Nanobody design against a C-type lectin domain-containing protein from Trichostrongylus colubriformis

Target sequence: MYEVYNKAMSWKQAKEFCKSKGSMLAMIKSDLQNSDIHDIATEVLGPNKRHLLWNGLQRTGSSWTWIDGSPATYTKWISDQPDNWRGDEDCVHMYVATNVEPPHRDRHWNDIACNRTDVYVVCQRYPG

Starting nanobody, numbered sequentially along the chain: EVQLVESGGGLVQAGGSLRLSCVASGIGASLFFMAWYRQPPGNERDWVATIIRGVTIYADSVKGRFTVSRDNAKNTLYLQMNSLEPEDTATYYCWDILDEIWGQGTLVTVSS

In silico complex, binder last:
């Protein structure tokens, strides 16, 4: 169960925001999940404008790990990403860019600085 | 502050079983968002299993052999390890996902 909020914040803030709701920053482990989140985000944030949406993937050394500890097996990177192995822990967003040209970035992921504050939040709820 | 203490490690023969415990204590301690990791000698820590509320997931190498469970009354997380193999030899750690706290670890040695 996913919930997108029309609120922009840093990755750390997004993690804490979802925790305060009794949930976790969303993890995206399949194309179906990726499409579901994208569609919800388009409904909440609106089409015809590019939005960035955090996901719960974070660089750990030379690999990518979900916030639940499991390694990334499904990914939807934009062309030839990720390519940076250096710096502070990199964070990941999805492009939500329904009806925005050119369309090839829409639904795809990119790594960015974790302290960006212009990225929206999606939380994932778990059955108790 | 939250503290995690693992116990139950030891020497066991291949094919044997062992149950590890992770006791959580301190203000705000809970076991709803937890993971087990292991660090084989001379290697990096490897993810073993995660439990998030009622959902458990496992690394492929341990599926069907290891089971995570929780006793909320005792504030204890368990890792039941069956059909142990020498490759399971490692120091096992529990990890609090939300507070990002590690336990001290408990050593498991599986002899052939």
């Amino acid at each position: 169960m996913y919930e997108v909020y029309n609120k922009a914040m840093s990755w750390k803030q997004a993690k804490e925001f979802c925790k305060s709701k009794g949930s976790m920053l969303a993890m995206i482990k399949s194309d179906l999940q990726n499409s579901d989140i994208h569609d919800i985000a388009t409904e909440v944030l609106g089409p015809n404008k590019r939005h960035l949406l955090w996901n719960g993937l974070q660089r750990t050394g030379s690999s990518w790990t979900w916030i639940d500890g499991s390694p990334a097996t499904y990914t939807k990177w934009i062309s030839d990403q990720p390519d940076n192995w250096r710096g502070d822990e990199d964070c990941v967003h999805m492009y939500v860019a329904t009806n925005v040209e050119p369309p090839h970035r829409d639904r795809h992921w990119n790594d960015i600085a974790c302290n960006r504050t212009d990225v929206y939040v999606v939380c994932q709820r778990y059955p108790g | 502050e939250v503290q995690l203490v693992e116990s139950g490690g030891g020497l066991v023969q291949a094919g044997g079983s062992l149950r590890l415990s992770c006791v959580a204590s301190g203000i705000g301690a809970s076991l709803f968002f937890m993971a087990w990791y292991r660090q084989p000698p001379g290697n990096e820590r490897d993810w073993v299993a995660t439990i998030i509320r009622g959902v458990t997931i496992y690394a492929d190498s341990v599926k069907g052999r290891f089971t995570v469970s929780r006793d909320n009354a005792k504030n204890t997380l368990y890792l039941q390890m069956n059909s142990l193999e020498p490759e399971d030899t490692a120091t096992y750690y529990c990890w609090d996902i939300l507070d990002e706290i590690w336990g001290q670890g408990t050593l498991v040695t599986v002899s052939s």

All structures and binding outcomes here are computed predictions, with no measured affinities behind them.

1. L98->G in CDR3 is predicted to weaken binding greatly, and the starting design remains the incumbent. L98 rests against K19, on a helix of the target, whereas the mutant has no reliable docked position. Glycine removes the side chain and frees the loop backbone, and either effect could be responsible.

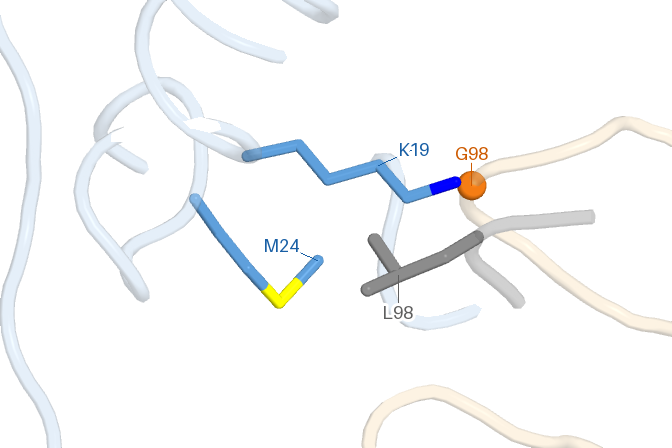
L98->G beside target K19 and M24, with the old side chain in gray, the new residue in orange and the target's residues in blue. The close-ups each come from a single predicted structure, whose polar contacts are dashed; the description keeps to bonds found in a majority of the models.

2. T50->F in CDR2 sharply weakens predicted binding and is dropped. T50 lies against target D68 and hydrogen bonds to its backbone. The mutant cannot be placed with confidence, plausibly because phenylalanine has no hydroxyl for that bond and needs much more room.

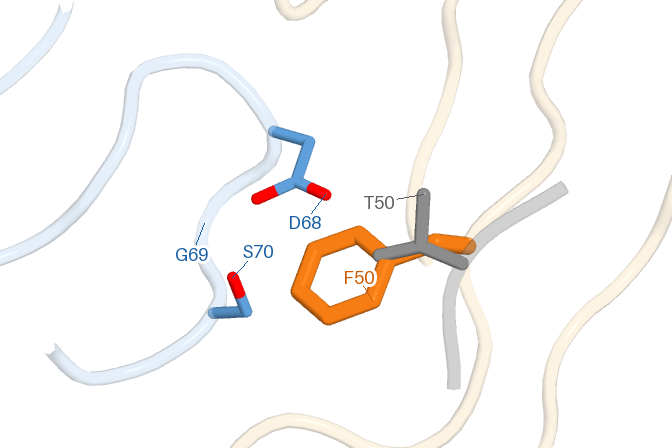
T50->F with target D68, G69 and S70.

3. I52->V in CDR2 is predicted to weaken binding, so the incumbent stands. I52 makes nonpolar contact with target M24 and Y126. Valine is one carbon smaller and may fill that space less well, though the mutant's placement is too uncertain to show this.

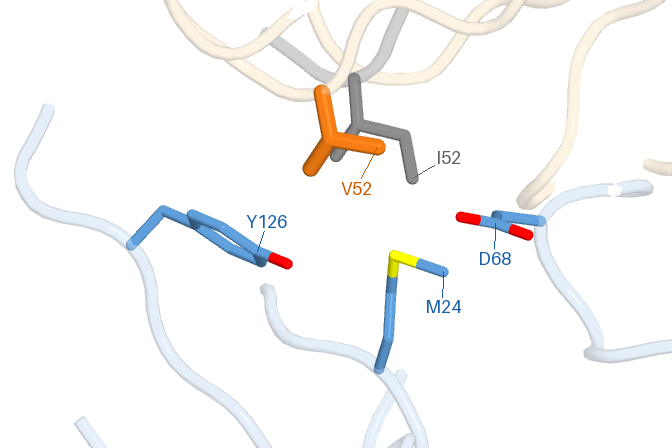
I52->V near target M24, D68 and Y126.

4. With F33->H in CDR1, predicted binding is much weaker, and F33 stays. Its ring sits against target M24, while the histidine mutant yields no dependable complex. A smaller, more polar ring is probably a poorer partner for methionine.

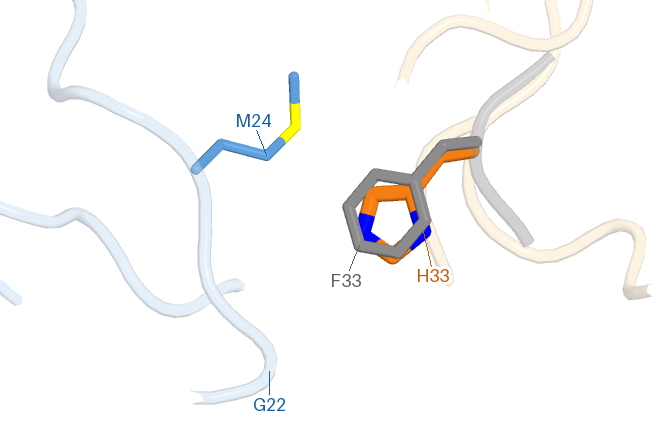
F33->H alongside target G22 and M24.

5. I52->L is predicted to strengthen binding greatly, and this mutant becomes the incumbent. Leucine keeps the contacts with target M24 and Y126 and also reaches target D68. Further along the loop, binder R53 now touches target P127, and binder G54 forms a backbone-to-backbone hydrogen bond with that proline. Leucine and isoleucine are the same size, so shape is the likely cause: branching one carbon further from the backbone may let CDR2 settle closer to the target's C-terminal end.

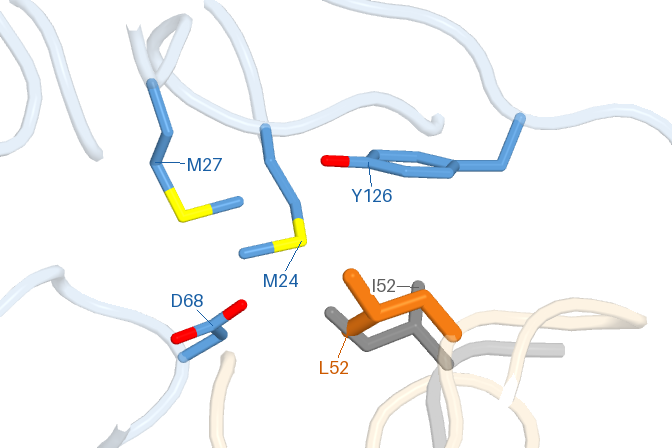
I52->L among target M24, M27, D68 and Y126.

6. L52->T is expected to weaken binding severely, so leucine is retained. L52 meets target M24, D68 and Y126, and no convincing arrangement emerges with threonine. Being shorter, polar and branched next to the backbone, threonine probably cannot span the same surface.

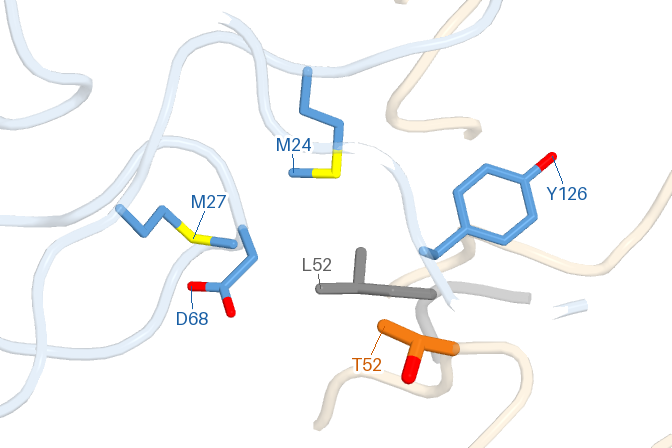
L52->T with target M24, M27, D68 and Y126.

7. I97->K in CDR3 leaves predicted binding far weaker and is discarded. I97 leans on target D68, and the lysine mutant has no trustworthy binding mode. Although an aspartate might seem to invite a positive charge, the nearby target M24 and I67 are hydrophobic, which may make this a costly place to bury one.

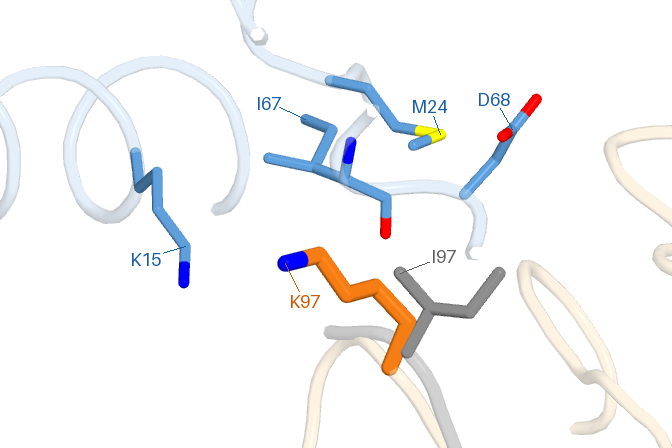
I97->K laid onto the earlier design's pose, with target K15, M24, I67 and D68.

8. R53->A in CDR2 is predicted to weaken binding, and the incumbent is unchanged. Arginine lies along target Y126 and P127, which alanine only grazes, and the backbone hydrogen bond from binder G54 to target P127 disappears. The long side chain seems both to supply contact surface and to hold the neighboring backbone in place.

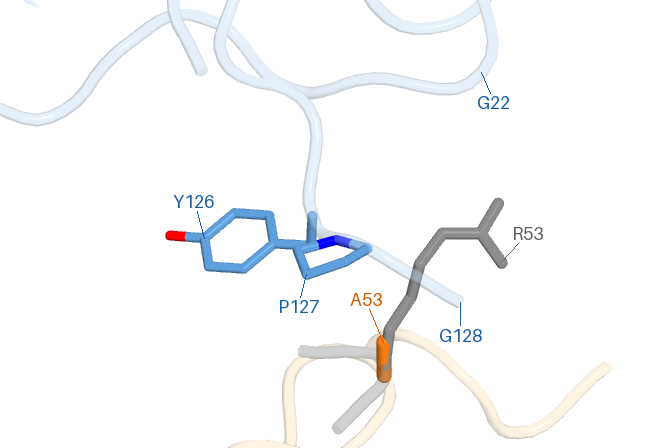
R53->A near target G22, Y126, P127 and G128.

9. G54->A in CDR2 strengthens predicted binding and is carried forward alongside L52. Position 54 keeps its backbone hydrogen bond with target P127, and binder R53 gains one to the backbone of target G22. The added methyl makes no new contact itself, so alanine may help by restricting a flexible loop to a useful shape.

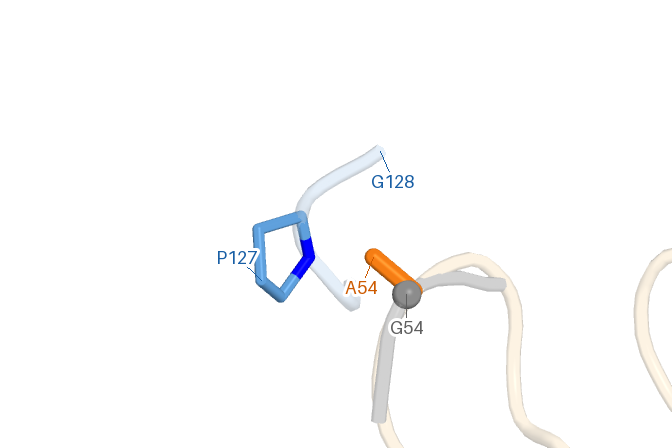
G54->A beside target P127 and G128.

10. D99->N in CDR3 leaves predicted binding essentially unchanged, and the incumbent keeps D99. A salt bridge with target K19 gives way to a hydrogen bond with the same lysine. The charge appears dispensable here, perhaps because the neutral amide is an adequate substitute.

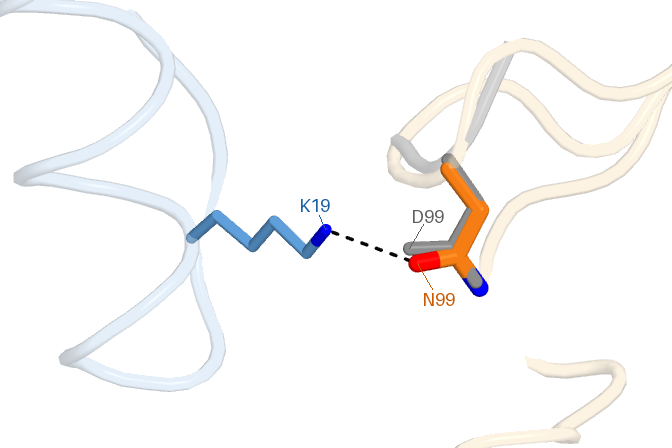
D99->N with target K19.

11. F33->Y, I97->L and L98->M together are predicted to strengthen binding, and all three enter the incumbent. Y33 keeps the ring contact with target M24, adds target Y126 and hydrogen bonds to the backbone of target G22, presumably through its new hydroxyl. L97 extends from target D68 to target M24 and I67, M98 stays against target K19, and the backbones of both hydrogen bond to that lysine. Elsewhere, binder W47 gains a hydrogen bond to the backbone of target D68, and binder I57 comes to rest on the same aspartate. There are apparent costs: binder L52 leaves target M24, binder R53 loses its bond to target G22, binder D99 loses its salt bridge, and binder E100 approaches the like-charged target E16. Broader packing and the new hydrogen bonds seem to outweigh these, but no single mutation can be given the credit.

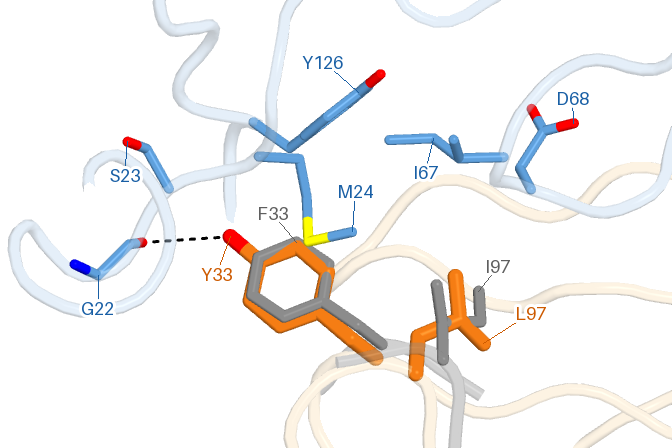
F33->Y and I97->L among target G22, S23, M24, I67, D68 and Y126.

12. Combining A29->S, L52->N and V55->N greatly weakens predicted binding, and none is kept. In the incumbent, A29 has no lasting contact with the target, L52 touches target D68 and Y126, and V55 touches target Y126 and P127. The mutant's position is unresolved. Putting polar amides at these CDR2 packing sites is a plausible cause, although the mutations cannot be separated.

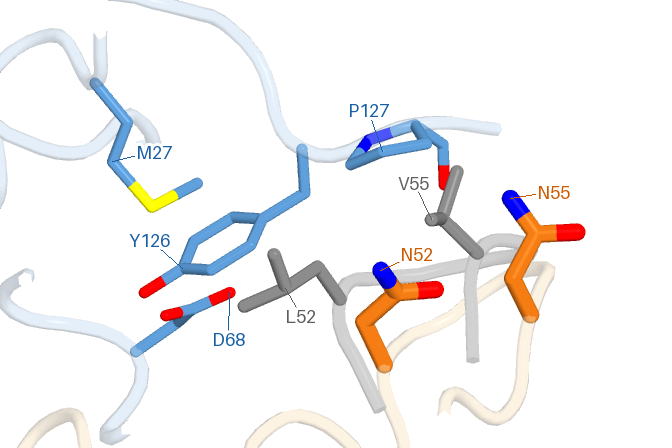
L52->N and V55->N with target M27, D68, Y126 and P127.

13. R53->T is predicted to weaken binding by a wide margin, so arginine remains. In this incumbent R53 lies against target Y126 and forms no salt bridge, while the mutant does not dock reliably. As with alanine, a short side chain probably cannot replace the surface that arginine offers the aromatic ring.

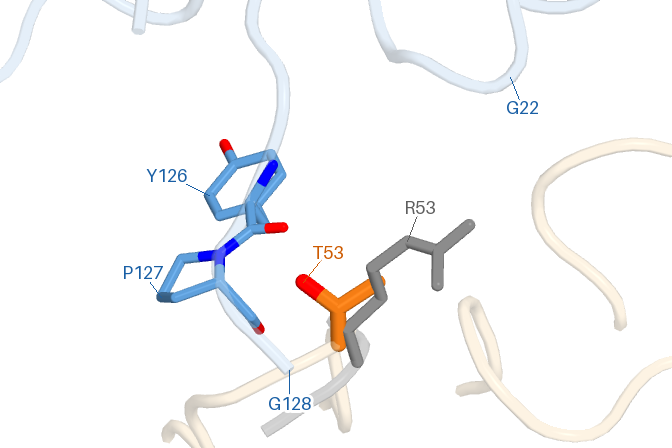
R53->T overlaid on the earlier design's pose, near target G22, Y126, P127 and G128.

14. The mutant carrying T50->K, V55->L and L97->F is predicted to bind far more weakly and is set aside. In the incumbent, T50 bonds to the backbone of target D68, V55 covers target Y126 and P127, and the L97 side chain fits against target M24, I67 and D68. Every replacement is larger, and lysine also removes a hydroxyl and adds a charge. Crowding is a reasonable guess, but there is no credible complex to show where.

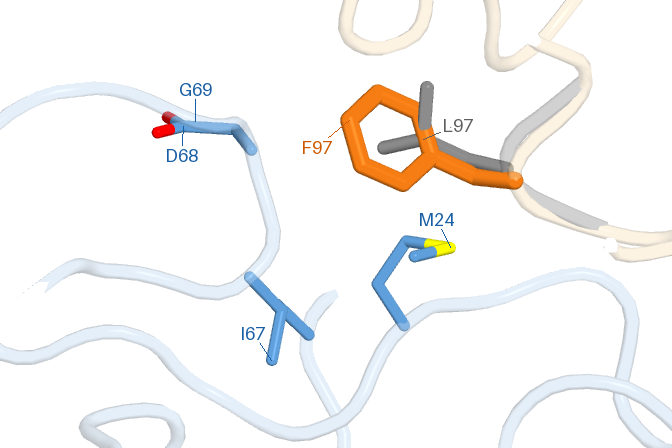
L97->F placed on the earlier design's pose, with target M24, I67, D68 and G69.

15. L52->V, I57->L and M98->L jointly cause a large drop in predicted binding, and the incumbent holds. Binder L52 and I57 both meet target D68, with L52 also on target Y126, and binder M98 meets target K19. The mutant's contacts cannot be assigned, even though every swap stays hydrophobic. Valine at 52 is a suspect given mutant 3, but the other mutations may contribute.

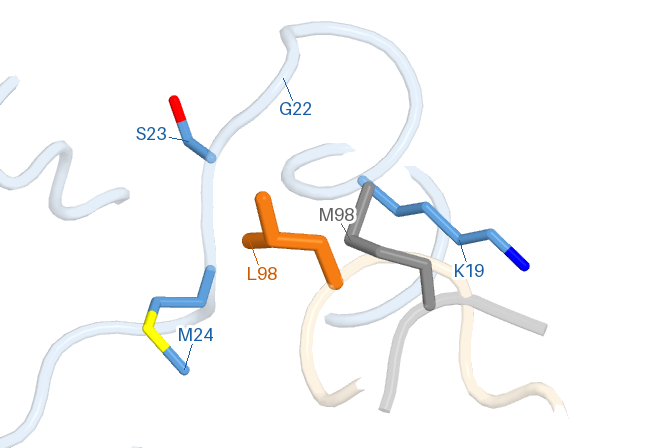
M98->L beside target K19, G22, S23 and M24.

16. L52->R is expected to weaken binding drastically and is not adopted. Leucine sits against target D68 and Y126, and arginine gives no well-defined complex. Any attraction to the aspartate is probably outweighed by the difficulty of fitting a long, charged side chain into a space that suits leucine.

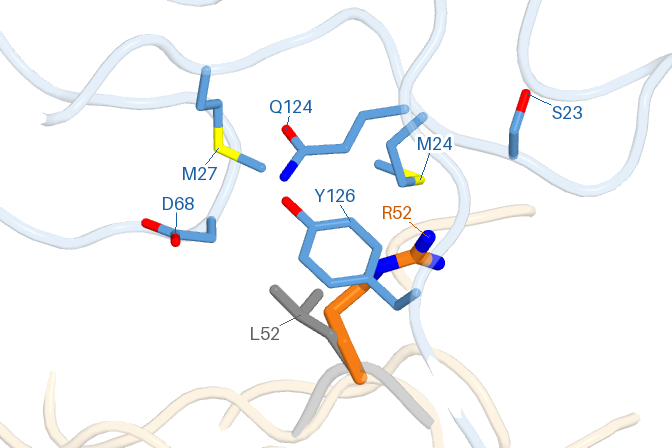
L52->R superimposed on the earlier design's pose, among target S23, M24, M27, D68, Q124 and Y126.

17. L52->I, a return to the starting residue, is predicted to weaken binding greatly, so L52 stays. Isoleucine keeps target Y126 but loses target D68. Binder Y33 also parts from target Y126, and target P127 loses both its hydrogen bond with binder A54 and its contact with binder V55, while binder R53 picks up target G128. This largely mirrors mutant 5 and suggests that the shape of residue 52 sets how its neighbors meet the target.

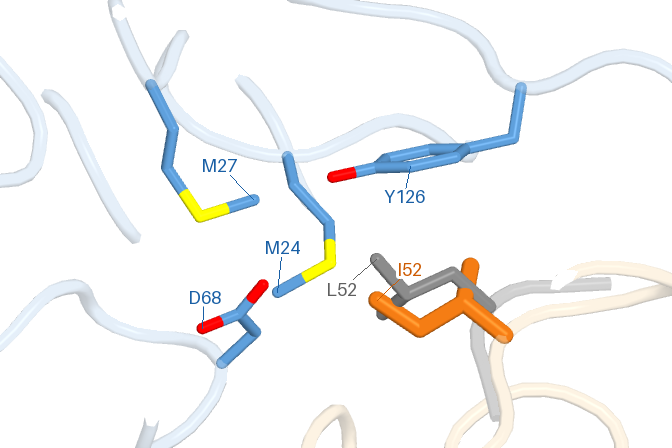
L52->I near target M24, M27, D68 and Y126.

18. L97->P makes predicted binding much weaker, leaving the incumbent in place. L97 contacts target M24, I67 and D68, and its backbone hydrogen bonds to target K19. The mutant has no dependable placement. Proline's short ring and constrained backbone could disturb both the packing and that bond.

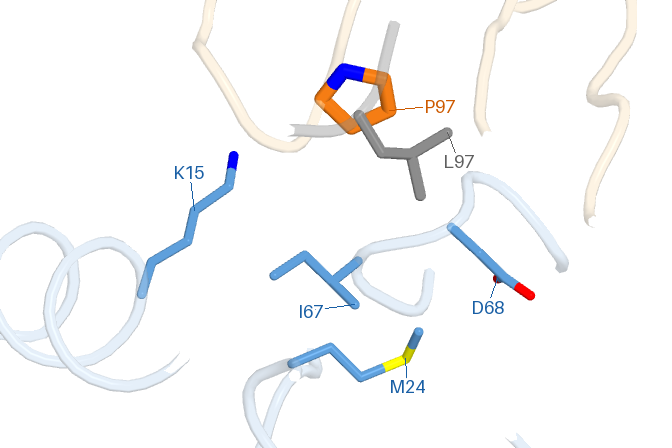
L97->P with target K15, M24, I67 and D68.

The best design overall is mutant 11, which carries F33->Y, I52->L, G54->A, I97->L and L98->M. It is predicted to bind far more strongly than the starting nanobody, and its interface is modelled with confidence.

Final sequence: EVQLVESGGGLVQAGGSLRLSCVASGIGASLFYMAWYRQPPGNERDWVATILRAVTIYADSVKGRFTVSRDNAKNTLYLQMNSLEPEDTATYYCWDLMDEIWGQGTLVTVSS

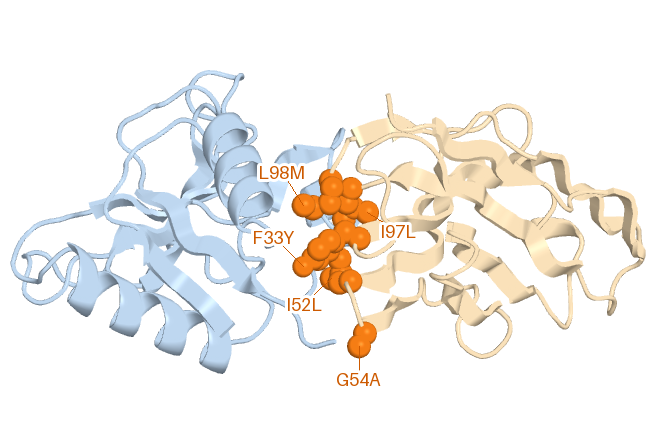
The whole final complex, with the target in pale blue, the binder in pale orange and the side chains that differ from the start as orange spheres.

The predictions favor a binder that fits closely around target M24, D68 and Y126 and hydrogen bonds to the target backbone at G22, D68 and P127. The clearest preference is leucine at binder position 52, where even isoleucine does much worse. Around it in CDR2, they favor the small hydroxyl-bearing T50, the long side chain of R53, and alanine over glycine at 54. Binder V55, I57 and framework W47 add further contact, though none is tested alone.

In the binder's other loops, the favored set is Y33, L97 and M98, supported as a group: an aromatic ring and a medium-sized aliphatic side chain on target M24, with a hydrophobic side chain and the CDR3 backbone engaging target K19. Charge at binder position 99 seems to matter little. Binder E100 forms salt bridges with target K15 and K19 but lies near target E16, and its net value is untested.

The predictions argue against beta-branched, polar or charged residues at binder position 52, short side chains at 53, bulk at 50, histidine at 33, lysine or proline at 97, and glycine at 98. Every mutant that puts a positive charge at a position touching target D68 fares much worse, so the predictions favor packing against that aspartate and bonding to its backbone over trying to pair its charge.